# Substitutions in a nanobody against methylmalonyl-CoA epimerase

A histidine on a loop of the target stood out at this site, because all three binding loops of the starting nanobody reached it. The target was methylmalonyl-CoA epimerase from the Bacteroidota/Chlorobiota group, and the binder a VHH of 121 residues. All structures and binding effects here were computed, and experiments might show something different.

Target sequence: MQKIEHLGIAVHNLQESEEIYSRLFGTGPYKRESVESESVTTSFFRVGANKIELLESTAEDGPIAKFLAKRGEGIHHVAFAVDDIHSEMQRLRDEGFRLLNEEPKRGADNKLIAFVHPKDSSGVLIELCQEIK

Starting nanobody: DVQLVESGGGLVQPGGSLRLSCAASGFTHNYYEMGWFRQAPGKEREFIGAIIWDSGTTYYEVSEKGRFTISRDNSKNTLYLQMNSLRPEDTAVYYCAAFDLLDGLLEFDYWGQGTLVTVSS

Predicted complex (target, then binder):
Amino acid sequence: MQKIEHLGIAVHNLQESEEIYSRLFGTGPYKRESVESESVTTSFFRVGANKIELLESTAEDGPIAKFLAKRGEGIHHVAFAVDDIHSEMQRLRDEGFRLLNEEPKRGADNKLIAFVHPKDSSGVLIELCQEIK
Amino acid sequence: DVQLVESGGGLVQPGGSLRLSCAASGFTHNYYEMGWFRQAPGKEREFIGAIIWDSGTTYYEVSEKGRFTISRDNSKNTLYLQMNSLRPEDTAVYYCAAFDLLDGLLEFDYWGQGTLVTVSS
Repeated sequence: MQKIEHLGIAVHNLQESEEIYSRLFGTGPYKRESVESESVTTSFFRVGANKIELLESTAEDGPIAKFLAKRGEGIHHVAFAVDDIHSEMQRLRDEGFRLLNEEPKRGADNKLIAFVHPKDSSGVLIELCQEIK
Repeated sequence: DVQLVESGGGLVQPGGSLRLSCAASGFTHNYYEMGWFRQAPGKEREFIGAIIWDSGTTYYEVSEKGRFTISRDNSKNTLYLQMNSLRPEDTAVYYCAAFDLLDGLLEFDYWGQGTLVTVSS
């Protein structure tokens, strides 16, 4: 793993939270992107070498909607940048981590992604992400 | 909407084997965890084991290791529980359950109606 790439924050209303976080950071988001397979629209902020992603659900029964219903707004996941996602996935399997993916998939922001089971990481949903070049 | 339907329960003699099935429908993606629970009369529901659907990784409650095997058939969206060396103490209603791993909550949200397994001579 190279660095923290982003934190994903579940929010009820994207526009309202974009206004809050724009005031917090002193700058607005640089893009929005929808990921249909995860039923989410994501708003992206740059914070130094890292990112904050605001996540609004696009479905009443999607994973972000379920998170919001149970825990309210808050940090949903942490993502780490990796150079070779296949190698890192295998290394983590060898260390005893359960991956949610057999193979990486395409995610937002032109990334290949995989997830680590939260039970193996103190209840935190961990994402691995690799730039697609 | 996720729906789970168990089948394969019935009467079996001690020492026998039985395979339970759970037909799943309504998954919107592949990142679900599915598991088996059981509830004997007058007892609390207990966890047997689970499978991470996309990766196929299984894990079990320690006390059930070795007699029960969880597997899946992706082409049929079906979860299986193979139970061997059955004892009268295994008599229970067996439940299939699932949750969405991407919601980050680690709580089984979807449940089947259950299938009765009776182990009796």

Numbering runs sequentially along each chain, without an antibody scheme. The histidine, target His117, made a hydrogen bond with binder Glu33 in CDR1 and lay against Ile52 in CDR2 and Leu101 in CDR3. Further along, CDR3 covered a helical stretch of the target bearing Pro63, Lys66, Phe67, Lys70 and Arg71. Each mutant was made from and compared with the current lead, initially this starting design.

## 1. S55R and L102D

In predicted binding, S55R with L102D was a large step backward from the starting design. In CDR2, Ser55 had hydrogen-bonded to the backbone of target Leu99, while Leu102 in CDR3 had rested against target Glu38, Pro63 and Phe115. The mutant could not be placed reliably. An aspartate probably suited neither the hydrophobic rings nor the glutamate, though the arginine may have shared the blame.

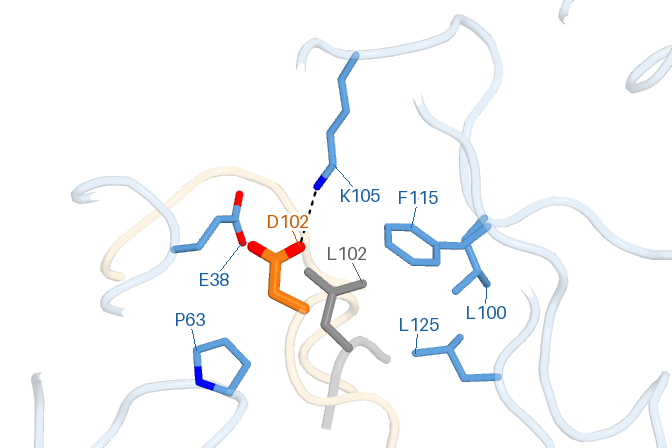
L102D near target Glu38, Pro63 and Phe115, with the old side chain gray, the new one orange and target residues blue. Only one of the repeated predictions is pictured each time, with dashes for its possible hydrogen bonds; a bond that most other predictions lack is treated as absent in the text.

## 2. S55L and G104V

With S55L and G104V made, the binder was predicted to grip far more loosely than the current lead. Binder Ser55 had bonded to target Leu99, and the backbone of Gly104 in CDR3 to target Arg71. No dependable complex emerged. Glycine allows tight turns and close approaches that valine resists, which offered one possible explanation, but neither substitution was tried alone.

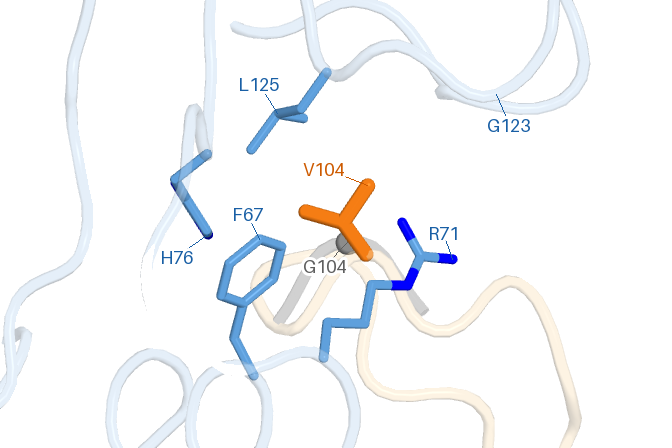
G104V among target Phe67, Arg71, His76 and Leu125.

## 3. D103S

The modelled interaction of the D103S mutant gained strength over the current lead. Asp103 in CDR3 had leaned on target Pro63 and Lys66. Serine kept the proline contact, left the lysine and gained a hydrogen bond from its backbone to target His76, while binder Asp54 picked up target Asn101. The small neutral side chain may have let the main chain settle closer. D103S was carried forward.

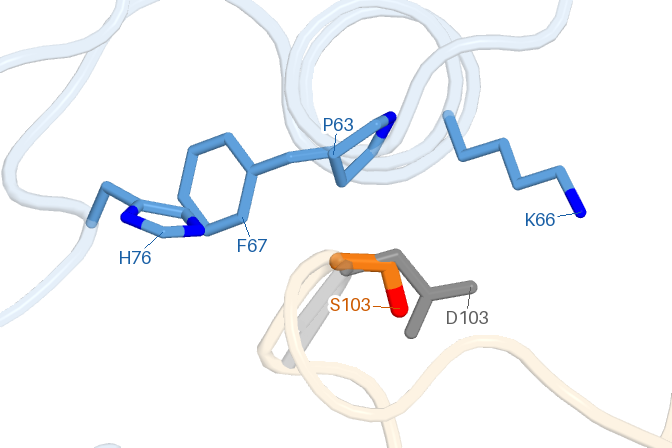
D103S beside target Pro63, Lys66, Phe67 and His76.

## 4. I52M and L105K

If tested, I52M with L105K would be expected to finish far behind the current lead. Binder Ile52 had spanned target Arg98, Leu100 and His117, whereas methionine kept only the histidine. Leu105 in CDR3 had nestled among target Lys66, Phe67, Lys70 and Arg71, whereas lysine reached only Lys70 and brought positive charge to a basic patch. New contacts elsewhere in CDR1 and CDR2 apparently could not compensate.

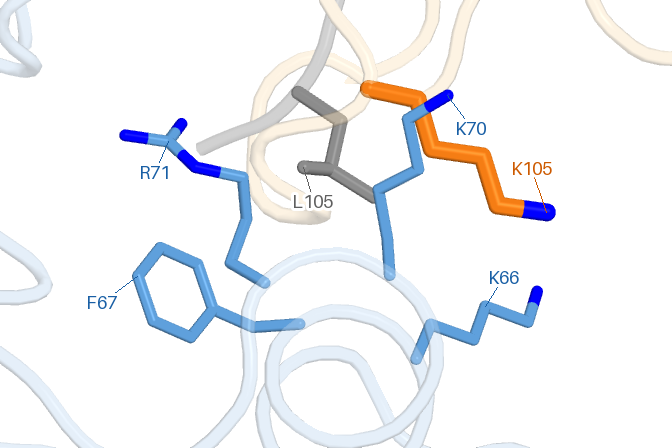
L105K against target Lys66, Phe67, Lys70 and Arg71.

## 5. S103T

On the prediction, I'd call S103T about neutral for binding. Threonine preserved the serine's contact with target Pro63 and its backbone bond to His76, and also touched Lys66. Binder Leu105 and Tyr110 stopped packing against that lysine, however, and binder Asp100 left Pro63, so gains and losses may have cancelled. The current lead kept serine.

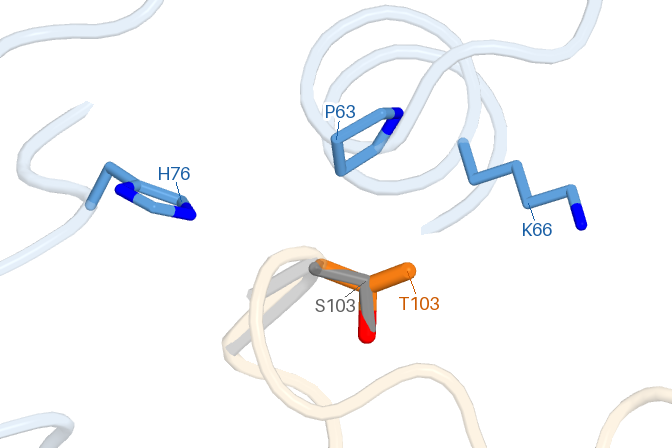
S103T with target Pro63, Lys66 and His76.

## 6. H29F and L105D

For computed binding, H29F with L105D was a major setback from the current lead. His29 in CDR1 had only grazed target Ser37 and Pro63, whereas binder Leu105 had been well seated beside target Phe67. Losing that nonpolar packing was a plausible cost, but the mutant had no trustworthy placement, and the new phenylalanine's part remained unknown.

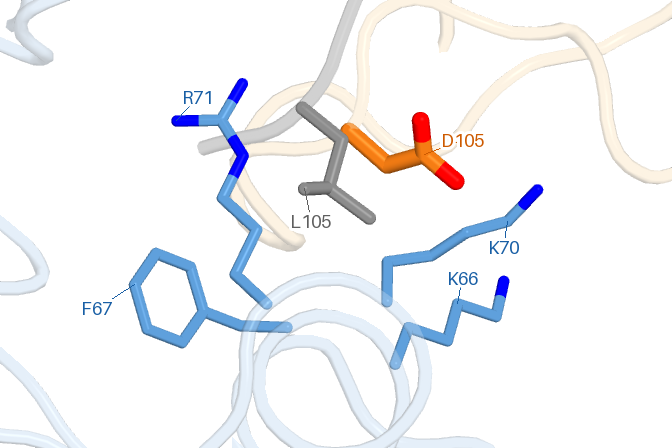
L105D facing target Lys66, Phe67, Lys70 and Arg71.

## 7. L101D and L105R

Once L101D and L105R were in, the predicted hold was much looser than the current lead's. Binder Leu101 had covered target Leu100 and His117, and binder Leu105 the helical patch. No convincing arrangement was found. Burying a carboxylate against leucine and setting an arginine among basic side chains could each have been costly.

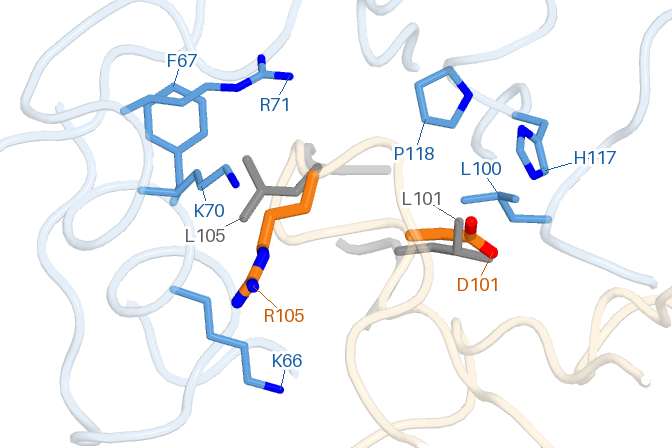
L101D and L105R with target Lys66, Phe67, Lys70, Arg71, Leu100 and His117.

## 8. D100T

The D100T mutant's predicted interaction lost strength against the current lead. Asp100 in CDR3 had touched target Pro63; threonine lay against target Lys66 instead, and binder Leu106 gained target Gly123. Those shifts did not clearly explain the decline, although removing a negative charge near the lysine may have contributed.

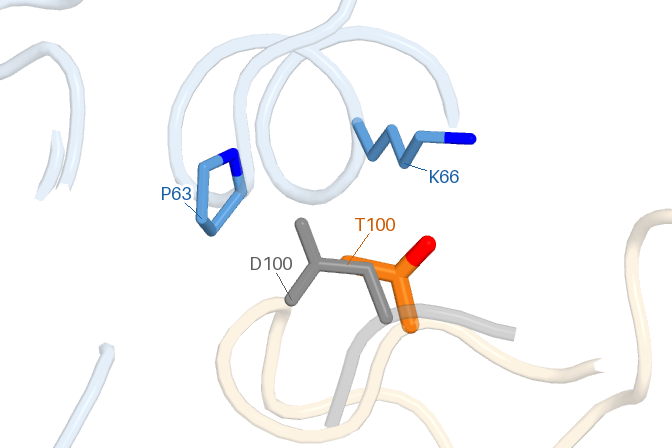
D100T next to target Pro63 and Lys66.

## 9. L101Y and S103F

In a test, L101Y with S103F would be expected to trail the current lead badly. Both put aromatic rings into CDR3, one where leucine had met target Leu100 and His117, the other where serine had met target Pro63 and His76. Crowding at either spot seemed possible, but the modelled complex was too uncertain to show it.

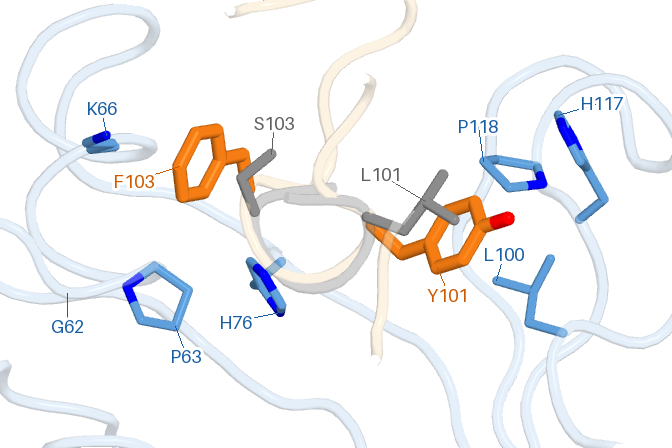
L101Y and S103F near target Pro63, His76, Leu100 and His117.

## 10. S103W

I'd rate S103W a heavy loser for predicted binding. Binder Ser103 had sat against target Pro63 with its backbone bonded to His76, and tryptophan alone was enough to leave the binder without a credible position. Since threonine had been tolerated, I inferred that a large rigid ring did not fit where the loop ran so near the target.

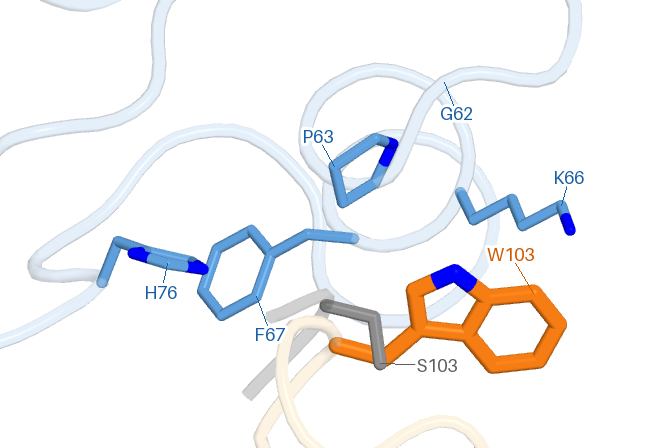
S103W beside target Pro63, Lys66, Phe67 and His76.

## 11. I52W

In terms of modelled binding, I52W was a long step back from the current lead. Ile52 in CDR2 had fitted among target Arg98, Leu100 and His117. The tryptophan mutant gave no reliable contacts to inspect, but the likeliest reading was that a space suited to a compact branched side chain could not take an indole.

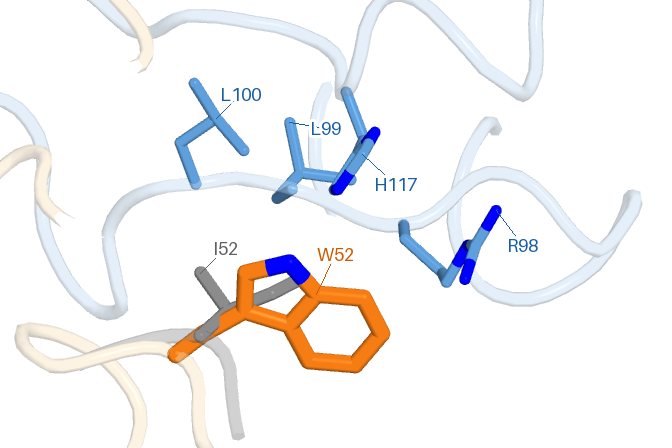
I52W among target Arg98, Leu99, Leu100 and His117.

## 12. I52R and G104A

Given I52R and G104A, the binder was expected to hold on far more weakly than the current lead. Arginine replaced an isoleucine that had touched target Arg98, inviting repulsion. Binder Gly104 had only brushed target Arg71, His76, Gly123 and Leu125, yet even a methyl group might have disturbed the loop there. The binding geometry was unresolved, and the two effects could not be separated.

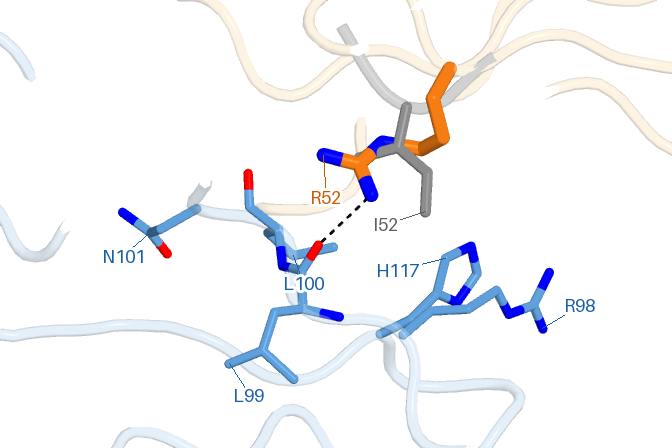
I52R near target Arg98, Leu100, Asn101 and His117.

## 13. I52F and S55R

The computed interaction of the I52F and S55R mutant was much weaker than the current lead's. Phenylalanine retained target His117 but lost Arg98 and Leu100, as methionine had. Binder Arg55 gave up the serine's bond to the target Leu99 backbone and approached the like charge of target Arg93. Binder Asp54 also lost its bond to the backbone of target Glu102, suggesting that the pair had unseated CDR2.

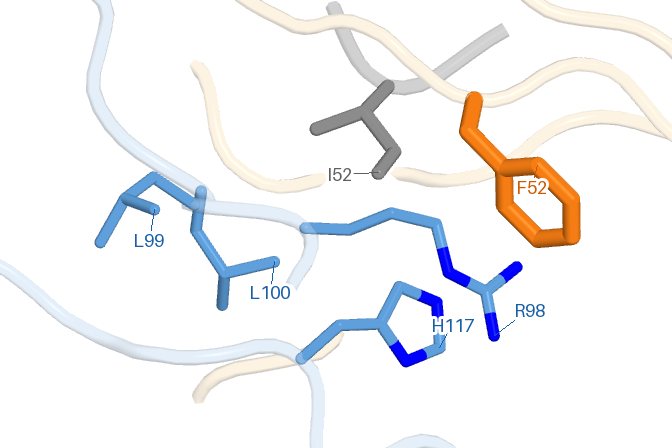
I52F with target Arg98, Leu99, Leu100 and His117.

## 14. F99I and L106W

Put to a test, F99I with L106W would be expected to come out ahead of the current lead. In CDR3, Phe99 had scarcely reached target His117, and isoleucine made no lasting contact. Binder Leu106 had lain on target Pro118 and Lys119; tryptophan kept both and extended to Arg71 and Gly123. The broader ring offered a plausible explanation, though an effect of Ile99 on loop shape could not be excluded. Both substitutions were carried forward.

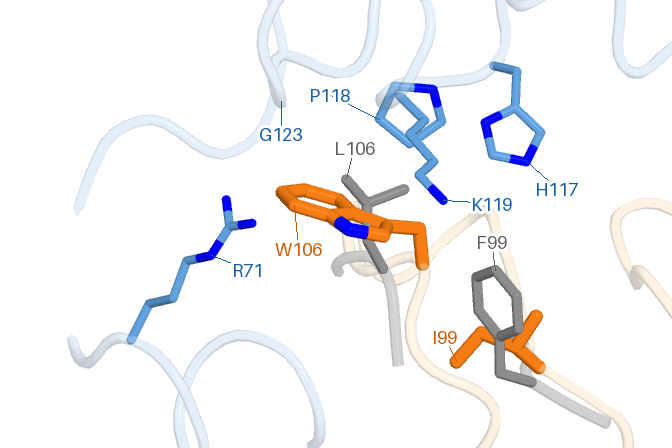
F99I and L106W with target Arg71, His117, Pro118, Lys119 and Gly123.

## 15. L105D

I'd count L105D, now on its own, a loser for predicted binding. Aspartate formed a salt bridge with target Lys70 but surrendered the leucine's packing against Lys66, Phe67 and Arg71. Even with a new bridge from binder Asp100 to target Lys66, charge pairing apparently did not repay the lost nonpolar contact. The drop was smaller than in mutant 6, which included H29F and came from an earlier lead.

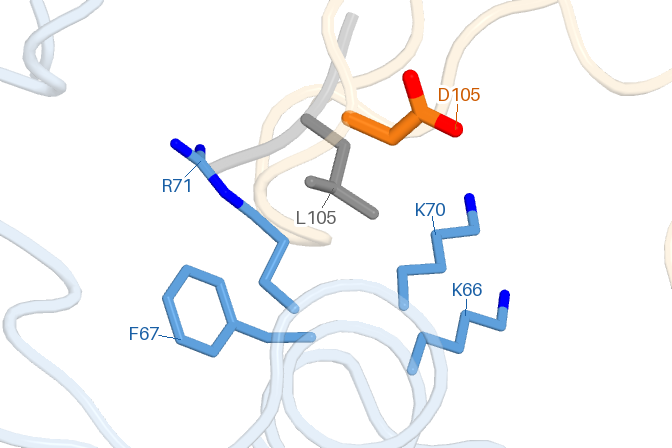
L105D beside target Lys66, Phe67, Lys70 and Arg71.

## 16. D100L and S103Q

For predicted binding, D100L with S103Q was neither a clear gain nor a clear loss. The new leucine touched target Gly62 and Pro63. Glutamine kept target Pro63 and the backbone bond to His76, adding packing with Lys66 and a hydrogen bond to Lys70. Binder His29 gained contacts too, but binder Trp106 came away from target Arg71, Pro118 and Gly123, perhaps offsetting the gains. Neither substitution was kept.

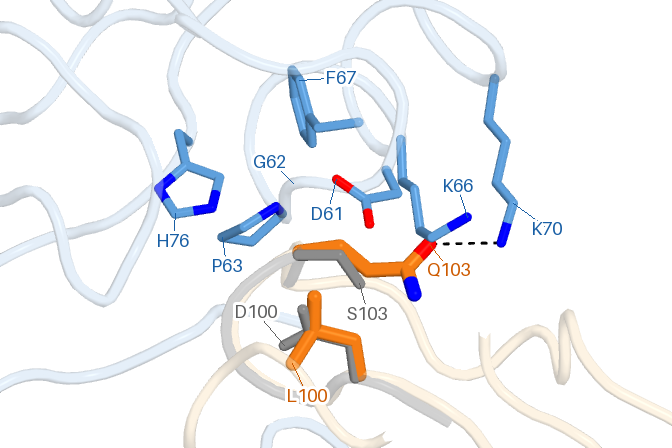
D100L and S103Q near target Gly62, Pro63, Lys66, Lys70 and His76.

## 17. L101K and L105Y

After L101K and L105Y, the modelled grip was far looser than the current lead's. Lysine put a charge where leucine had covered target Leu100 and His117, and tyrosine put a long ring where leucine had fitted beside target Phe67. Either might have spoiled the packing, but there was no well-defined complex to decide between them.

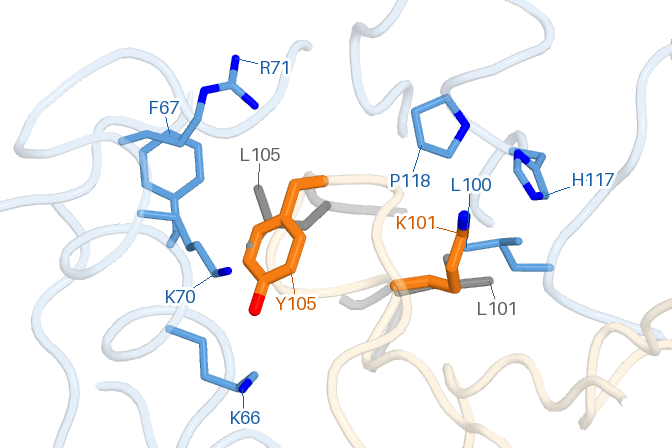
L101K and L105Y with target Lys66, Phe67, Lys70, Arg71, Leu100 and His117.

## 18. L105I

The L105I mutant's interaction was predicted to weaken relative to the current lead. Isoleucine held only target Lys70, losing Lys66, Phe67 and Arg71. Nearby, binder Leu102 traded target Glu38 for Leu125, and binder Ser103 left target Pro63. With size and hydrophobicity essentially unchanged, the loss pointed to shape: branching nearer the backbone probably fitted this patch less well.

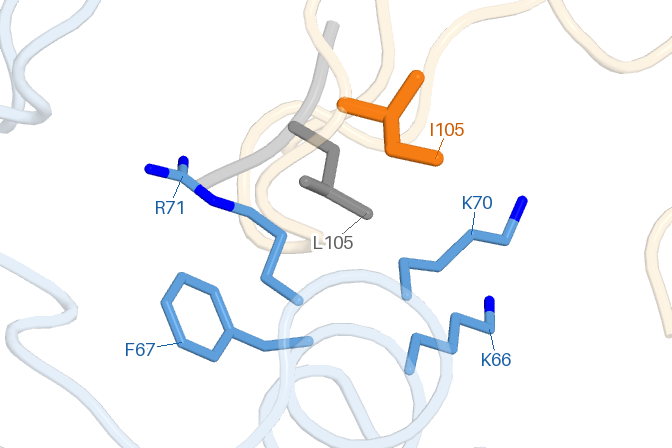
L105I against target Lys66, Phe67, Lys70 and Arg71.

## The final design and what the target wanted

The best design was mutant 14, carrying D103S, F99I and L106W. It was predicted to bind far better than the start, and its interface was modelled with confidence.

Final nanobody: DVQLVESGGGLVQPGGSLRLSCAASGFTHNYYEMGWFRQAPGKEREFIGAIIWDSGTTYYEVSEKGRFTISRDNSKNTLYLQMNSLRPEDTAVYYCAAIDLLSGLWEFDYWGQGTLVTVSS

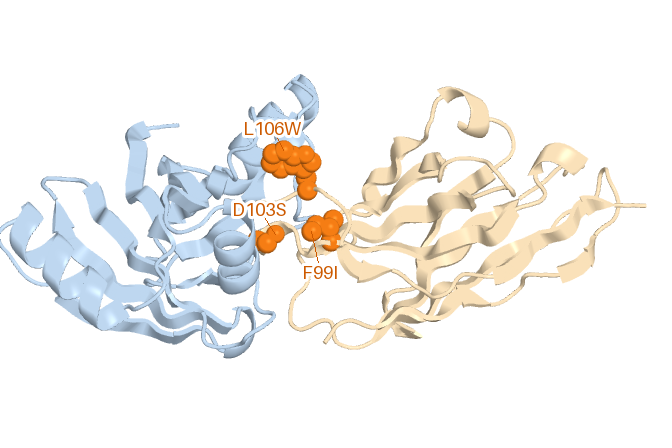
The whole final complex, target pale blue and binder pale orange, with side chains that differ from the start as orange spheres.

The predictions favored closely fitted aliphatic side chains at the heart of the interface. Binder Ile52 and Leu101 lay on target Leu100 and His117, binder Leu102 on target Pro63 and Phe115, and binder Leu105 among target Phe67 and its basic neighbors. The case was firmest at 105, where even isoleucine fell short; 101, 102 and Gly104 were only changed in double mutants.

At binder position 103 they favored a neutral polar residue, such as serine or threonine, that allowed the backbone bond to target His76. Aspartate was preferred to threonine at 100, and tryptophan was welcome at 106 alongside isoleucine at 99. Polar contacts completed the final interface: binder Glu33 with target His117, Asp54 and Ser55 with the target backbone, and salt bridges from binder Asp54, Glu107 and Asp109 to target Lys105, Lys70 and Lys66, respectively.

The predictions argued against aromatic bulk at 52 or 103, against replacing Ser55 or Gly104 in the combinations tried, and against charges in place of the leucines at 101, 102 and 105. Even on the target's basic helix, they preferred a well-fitted leucine at binder position 105 to a salt bridge.